# Nanobody variants against a helical surface of Erwinia fumarate hydratase

The surface that this nanobody covers on fumarate hydratase from Erwinia is mostly helical, with leucines and a phenylalanine lying among histidines and glutamates. The target sequence used here may represent a single domain of the protein. Every structure and every effect on binding described below comes from computational prediction, and none has been measured.

Target sequence: MNVPDKDSEYPSDICAVVGRAVAQLISTNEAINKHSVLLVLHEHSEQTNDEALKSVYLLAFRAILERFH

Starting nanobody: QVQLVESGGGVVQPGRSLRLSCAASGFTFSSSAMGWYRQAPGKQRELVASIIAPLDYKNYADSVKGRFTISRDNSKNTMYLQMNSLKPEDTAVYYCAKHSIIPSGIKIYWGQGTQVTVSS

Folding the sequences together gives this model.
Amino acid sequence: MNVPDKDSEYPSDICAVVGRAVAQLISTNEAINKHSVLLVLHEHSEQTNDEALKSVYLLAFRAILERFH
Amino acid sequence: QVQLVESGGGVVQPGRSLRLSCAASGFTFSSSAMGWYRQAPGKQRELVASIIAPLDYKNYADSVKGRFTISRDNSKNTMYLQMNSLKPEDTAVYYCAKHSIIPSGIKIYWGQGTQVTVSS
């Protein structure tokens, strides 16, 4: 799975893990910003042993780094 | 059990430098999300810098960008904060922190803190 070009839609796997991170922040009444989203993506990746899923988390992490300001 | 021990604080003149160290144990250091926070008297504790594995993404508060550098040495289980061009406004207790996620939200494990005082 590749991080899409600047004007492309992100793959559904990346959107799903980002959506899950945001949902957790909402459910725990935490602020939503670049730092908090990256932190949750990191922690969710650390909670799985599925290497394919960890790769999705890394791509999502990189996408947030490049696009979220 | 998570243990974080800060060192390197002190009293310095404006324009000088200090290097803080945080010795860590009780968790996998190389795969962690860590940071430095500070708290001045009468103010809320604020994030100064963070470093998030595995890409070691570094984030800085605007007030310290270009002056402070966060880093870590995984072989020594130690995180650092290099503080250059110190200003009186940087006077605070500085805390090493380890971030974690629990069902109730983001949990932060804190060190004991080290005092940094910048005055003429």

Residues are numbered sequentially along each chain, without an antibody numbering scheme. In the starting model, CDR2 residues I52, L55 and Y57 together cover target L38, H42, L58, F61, R62 and L65, while binder S50 hydrogen-bonds to target H35. CDR1 meets target H42, and CDR3 residues H99, I101 and I106 lie over target E30, L39 and E43. Each variant is made from the best design so far and compared with it.

## The CDR2 patch and the CDR3 edge

Under P54→L in CDR2, the interface with the target is predicted to become stronger. The proline only grazes target L58, whereas the leucine packs against target H42, L58 and F61. The longer nonpolar side chain probably fills space that proline leaves open, and the loop may also settle differently without the ring. The gain comes although binder A33 and A53 lose contacts with target H42 and binder L47 leaves target H35. This mutation is carried forward.

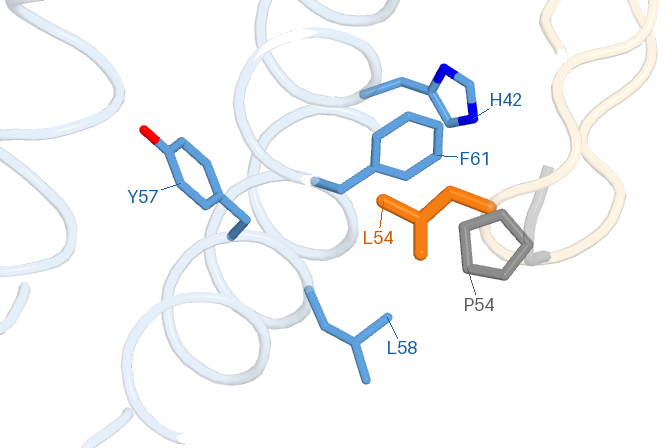
P54→L beside target H42, Y57, L58 and F61, with the old side chain in gray, the new one in orange and target residues in blue. Each close-up shows one of several predicted models, with close polar atoms joined by dashes; some don't hold up in repeat predictions, and the text doesn't count them.

If S100→G is engineered into CDR3, the target is expected to hold the binder about as tightly as before. Serine and glycine both make only glancing contact with target E43, which suggests that the hydroxyl contributes little to the interface. S100 is retained.

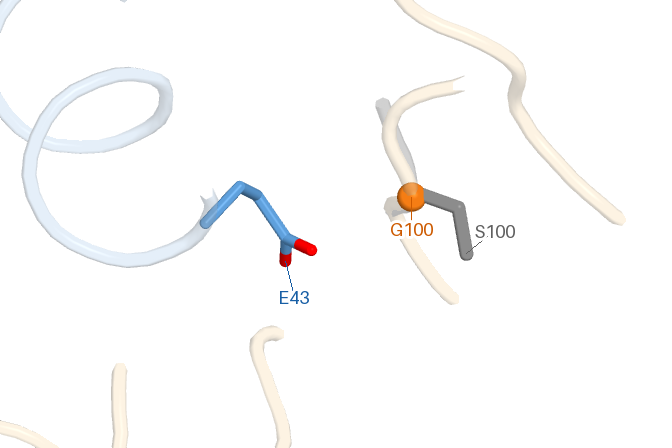
S100→G, shown with target E43.

The binder is changed by L55→V in CDR2, and predicted binding is impaired. Leucine spans target L58, F61 and R62, but valine, one carbon shorter, reaches only F61 and R62. A backbone hydrogen bond appears between binder I102 and target Q24, yet it apparently cannot make up for the reduced hydrophobic coverage. Leucine stays.

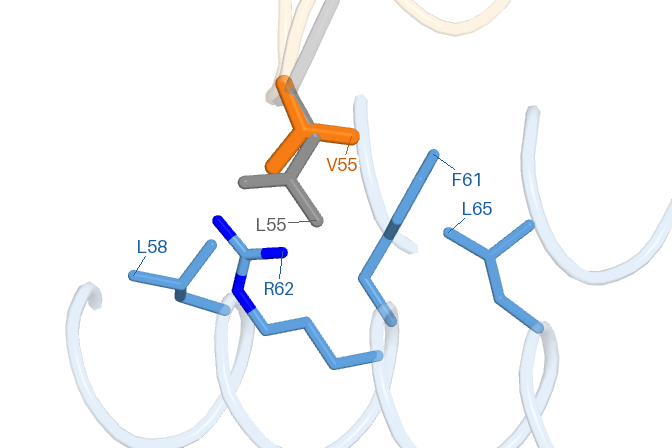
L55→V, shown with target L58, F61, R62 and L65.

The mutation L54→I destabilizes the modelled complex. Isoleucine preserves the packing against target H42 and F61 but gives up target L58. Because the two side chains are isomers, shape is the likely cause: branching next to the backbone places the same bulk differently. The design keeps L54.

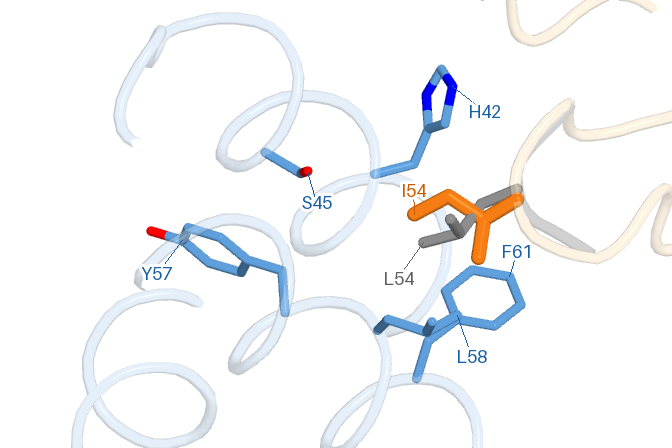
L54→I among target H42, S45, Y57, L58 and F61.

## Around target H42 and L39

With the best design so far as the baseline, S31→K in CDR1 leaves predicted affinity about level. The backbone hydrogen bond to target H42 survives, and the lysine adds packing against target E46. Although the charges are complementary, the cost of ordering and desolvating a flexible lysine may cancel any benefit. The mutation is not adopted.

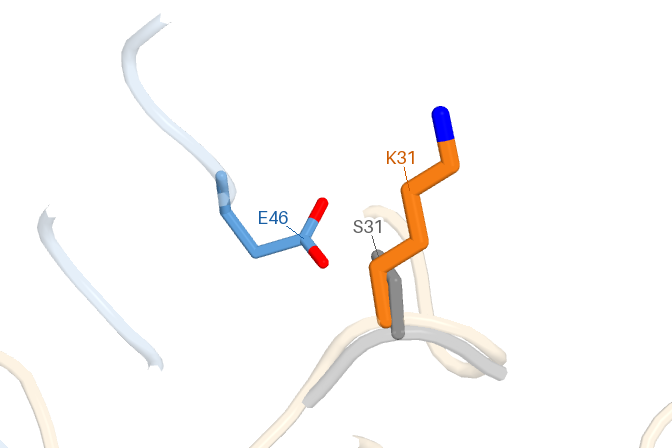
S31→K, shown with target E46.

Under S32→T, also in CDR1, the computed interface becomes weaker. Both residues merely brush target H42, so the contacts do not explain the loss. S32 remains.

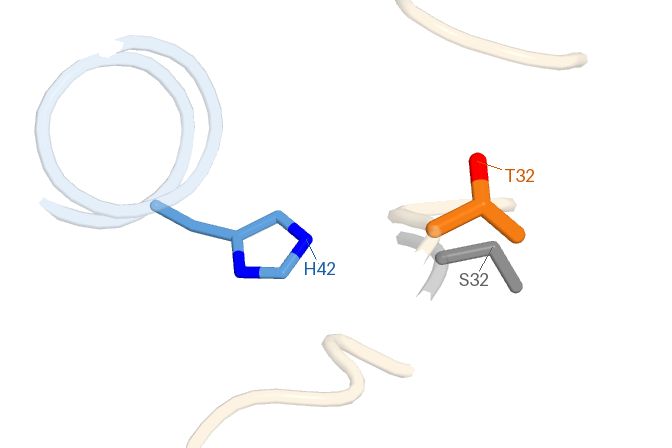
S32→T, shown with target H42.

If H99→T is introduced into CDR3, the binder is predicted to be an essentially unchanged partner. Threonine rests against target L39 as histidine does, and elsewhere binder S31 picks up contact with target E46. Exchanging one polar side chain for another may do little to improve the match to a leucine. The best design so far keeps its histidine.

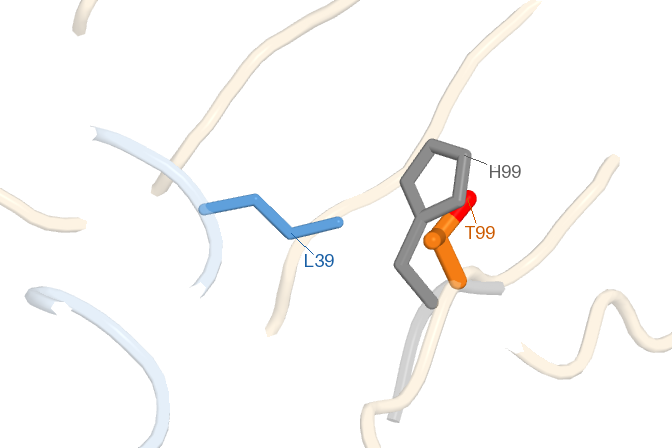
H99→T, shown with target L39.

Changing the binder by L54→Y impairs modelled binding. Tyrosine keeps the leucine's contacts with target H42, L58 and F61 and adds hydrogen bonds to the backbone of target K54 and L58. The rigid ring may fit less comfortably, or its hydroxyl may give up more in leaving water than it regains. Added contacts need not mean a better interface, and binder L54 is kept.

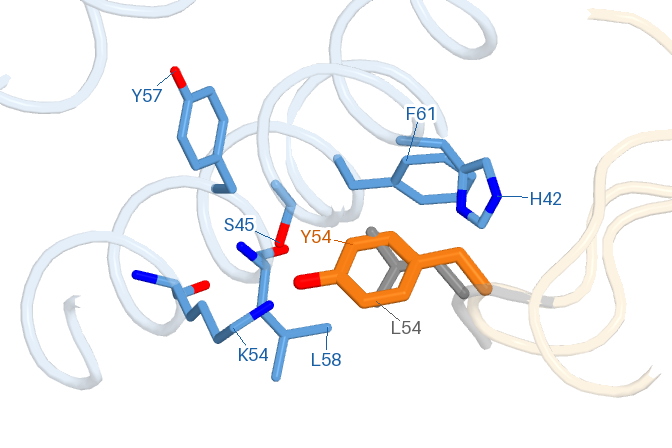
L54→Y among target H42, S45, K54, Y57, L58 and F61.

## CDR3 over target L39, V40 and E43

The predicted outcome of H99→L is a more stable complex. Leucine packs against target L39, as histidine and threonine do, but offers it a wholly nonpolar partner. Backbone hydrogen bonds also form from binder I101 to target E43 and from binder I102 to target Q24. The benefit may therefore combine a better hydrophobic match with a better seated loop. L99 joins L54 in the best design so far.

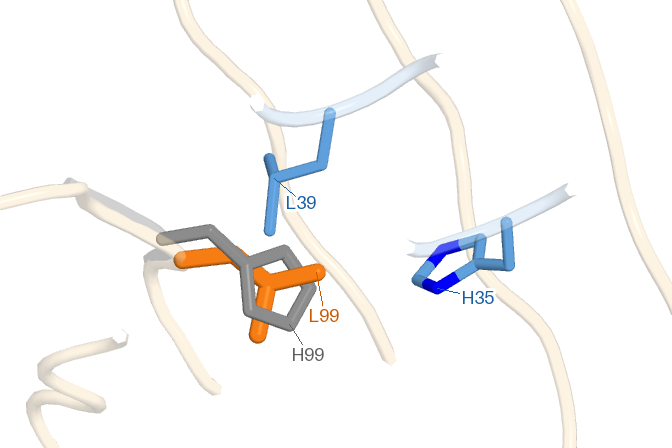
H99→L, shown with target H35 and L39.

Against this new baseline, I106→M keeps computed affinity about where it is. Methionine retains the backbone hydrogen bond to target E30 and the contact with target L39. Packing against E30, a loop residue, is lost, while binder I52 gains contact with target L39. These small shifts may offset one another, and I106 stays.

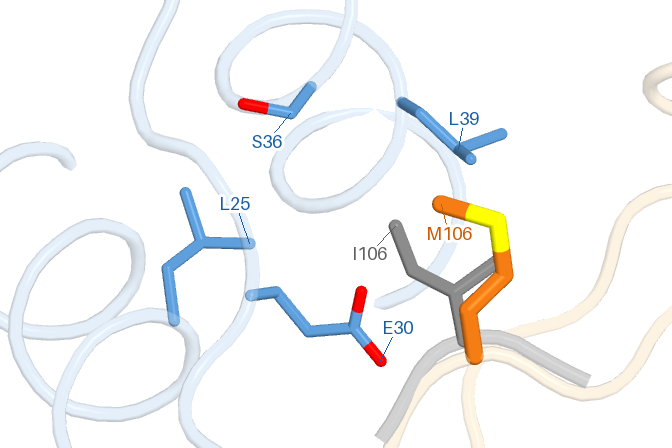
I106→M among target L25, E30, S36 and L39.

Under I101→F, the interface is expected to weaken. Isoleucine lies against target L39, V40 and E43 and makes a backbone hydrogen bond to E43. Phenylalanine still meets V40 and E43 and extends to target Q24 and L25, but loses both the L39 contact and that bond. The bond from binder I102 to target Q24 also disappears, suggesting that the bulky ring displaces the loop backbone. The variant is set aside.

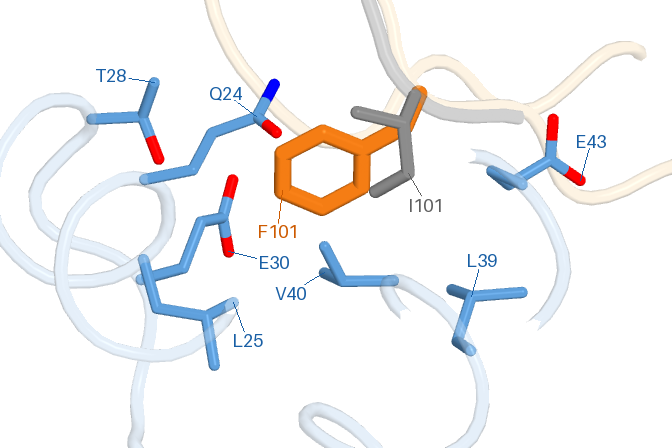
I101→F among target Q24, L25, T28, E30, L39, V40 and E43.

If I101→V is engineered into the binder, the target is predicted to find it a tighter partner. Valine maintains the packing against target L39, V40 and E43, and its backbone now hydrogen-bonds to target Q47 as well as E43. A smaller side chain plausibly lets the loop approach the helix more closely, which also fits the phenylalanine result. V101 is carried forward with L54 and L99.

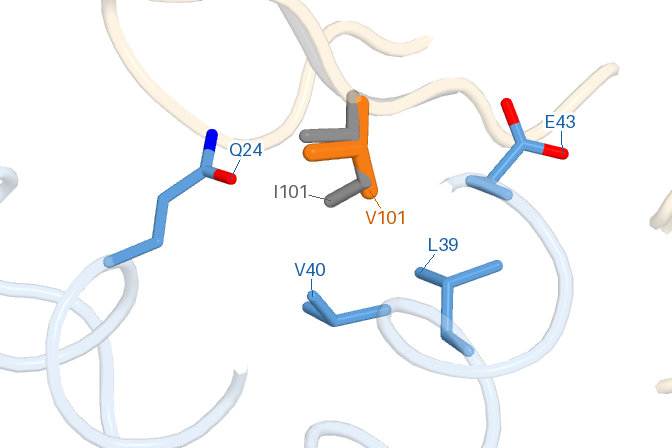
I101→V among target Q24, L39, V40 and E43.

## The middle residues of CDR2 and CDR3

The binder is again changed by L54→I, now with L99 and V101 present, and predicted binding is impaired. As before, isoleucine touches target H42 and F61 but loses target L58. The preference for leucine thus appears to be local and holds despite the changes in CDR3. L54 is retained.

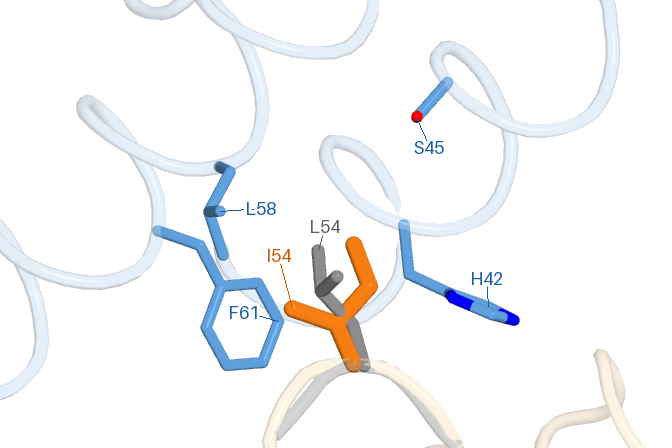
L54→I, shown with target H42, S45, L58 and F61.

The mutation L55→G greatly destabilizes the predicted complex. Glycine removes the whole side chain that covers target L58, F61 and R62, and it also makes the loop more flexible. The binder can no longer be placed reliably on the target, so no new contacts can be described. Together with the milder loss for valine, this suggests that L55, which is kept, anchors CDR2.

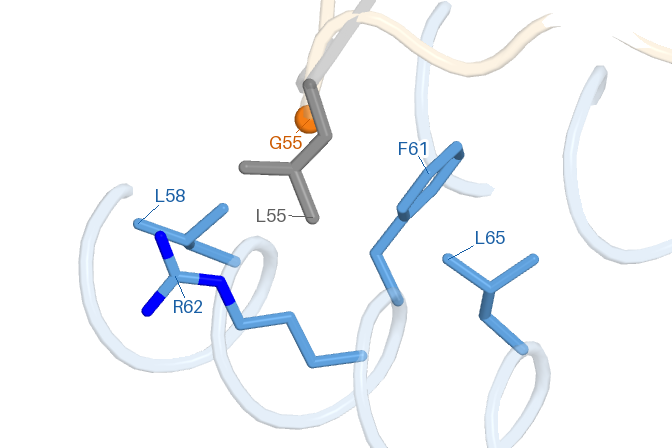
L55→G, shown with target L58, F61, R62 and L65.

Relative to the best design so far, P103→R in CDR3 holds expected affinity near baseline. Proline only skims target Q24 and T28, and arginine does no more despite its length and capacity for hydrogen bonding. The position seems peripheral to the interface, and proline stays.

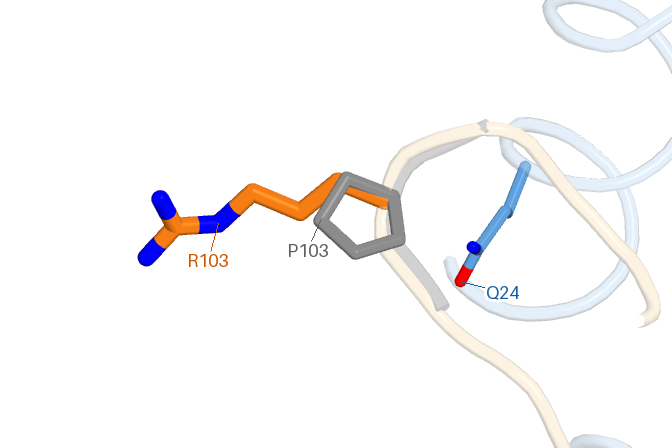
P103→R, shown with target Q24.

Under A53→L in CDR2, the modelled interface becomes far weaker. Alanine makes marginal contact with target H42, and leucine finds no consistent partner on the target. Binder S50 loses its hydrogen bond and packing with target H35, and binder I52 leaves target L38. Binder Y57 and N59 hydrogen-bond to target H35 instead. This pattern suggests that the larger side chain forces CDR2 to shift, so a residue with little direct contact can still be tightly limited in size. A53 is retained.

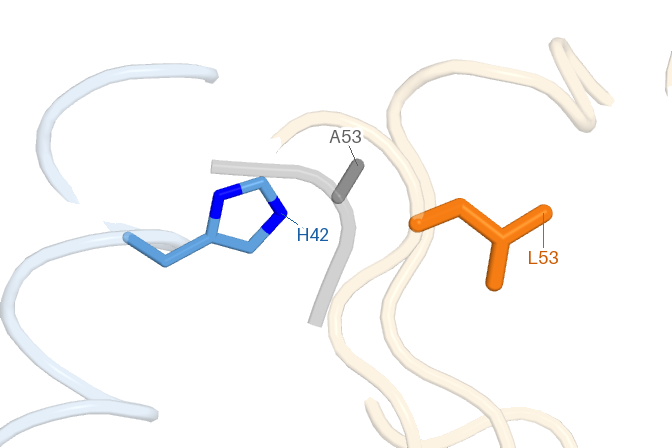
A53→L, shown with target H42.

If L55→F is introduced, the binder is expected to be a looser partner. Phenylalanine contacts target L58, F61 and R62 just as leucine does, so the contacts alone do not account for the result. Since valine and glycine also fare worse, the site probably favors the particular size and shape of leucine, which remains in place.

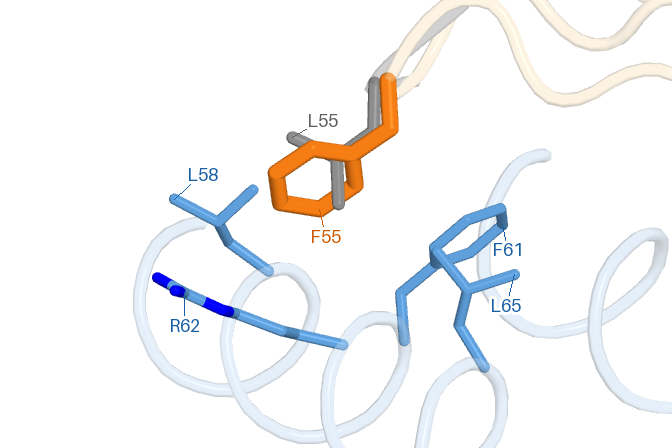
L55→F, shown with target L58, F61, R62 and L65.

Changing the binder by P103→F has no net effect on computed binding. The aromatic ring, like proline, scarcely reaches target Q24 and T28. Similar results for proline, arginine and phenylalanine suggest that side-chain chemistry matters little here. The mutation is not carried forward.

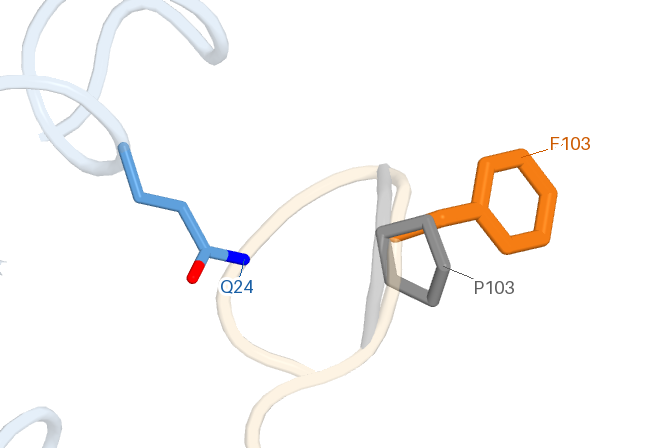
P103→F, shown with target Q24.

## The interface as a whole

The best design overall combines P54→L, H99→L and I101→V. It ranks far above the starting nanobody in predicted binding, and its interface is modelled with confidence.

Final nanobody: QVQLVESGGGVVQPGRSLRLSCAASGFTFSSSAMGWYRQAPGKQRELVASIIALLDYKNYADSVKGRFTISRDNSKNTMYLQMNSLKPEDTAVYYCAKLSVIPSGIKIYWGQGTQVTVSS

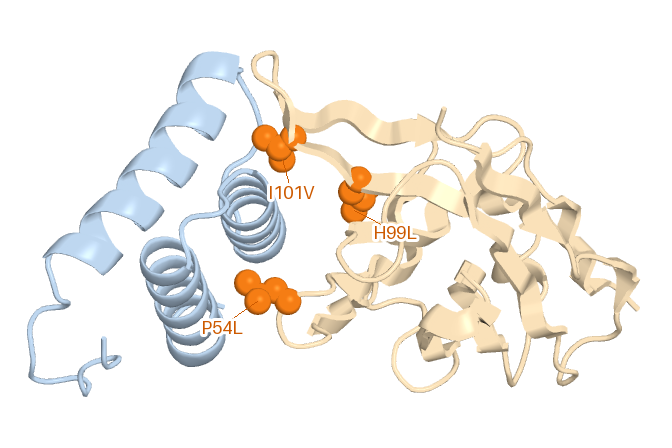
The final complex, with the target in pale blue, the binder in pale orange and the side chains that differ from the start as orange spheres.

The predictions favor a binder that covers two hydrophobic areas of this target with closely fitted aliphatic side chains. Around target L58 and F61, they prefer leucine at both binder positions 54 and 55, with a small alanine at 53. Binder I52 and Y57 extend this packing to target L38, and binder S50 and N59 meet target H35, although these positions are not varied here.

Around target L39 and V40, the predictions favor a nonpolar leucine at binder position 99 and a compact valine at 101, with isoleucine or methionine serving about equally at 106. This arrangement accompanies hydrogen bonds from the CDR3 backbone to target Q24, E30, E43 and Q47, while the backbone of binder S31 holds target H42. Binder positions 31, 100 and 103 tolerate the substitutions tried but gain nothing from them.

The changes to avoid, according to the predictions, are aromatic rings at binder positions 54, 55 and 101, proline or isoleucine at 54, valine at 55 and threonine at 32. The largest predicted penalties come from removing the side chain at 55 and from enlarging the one at 53.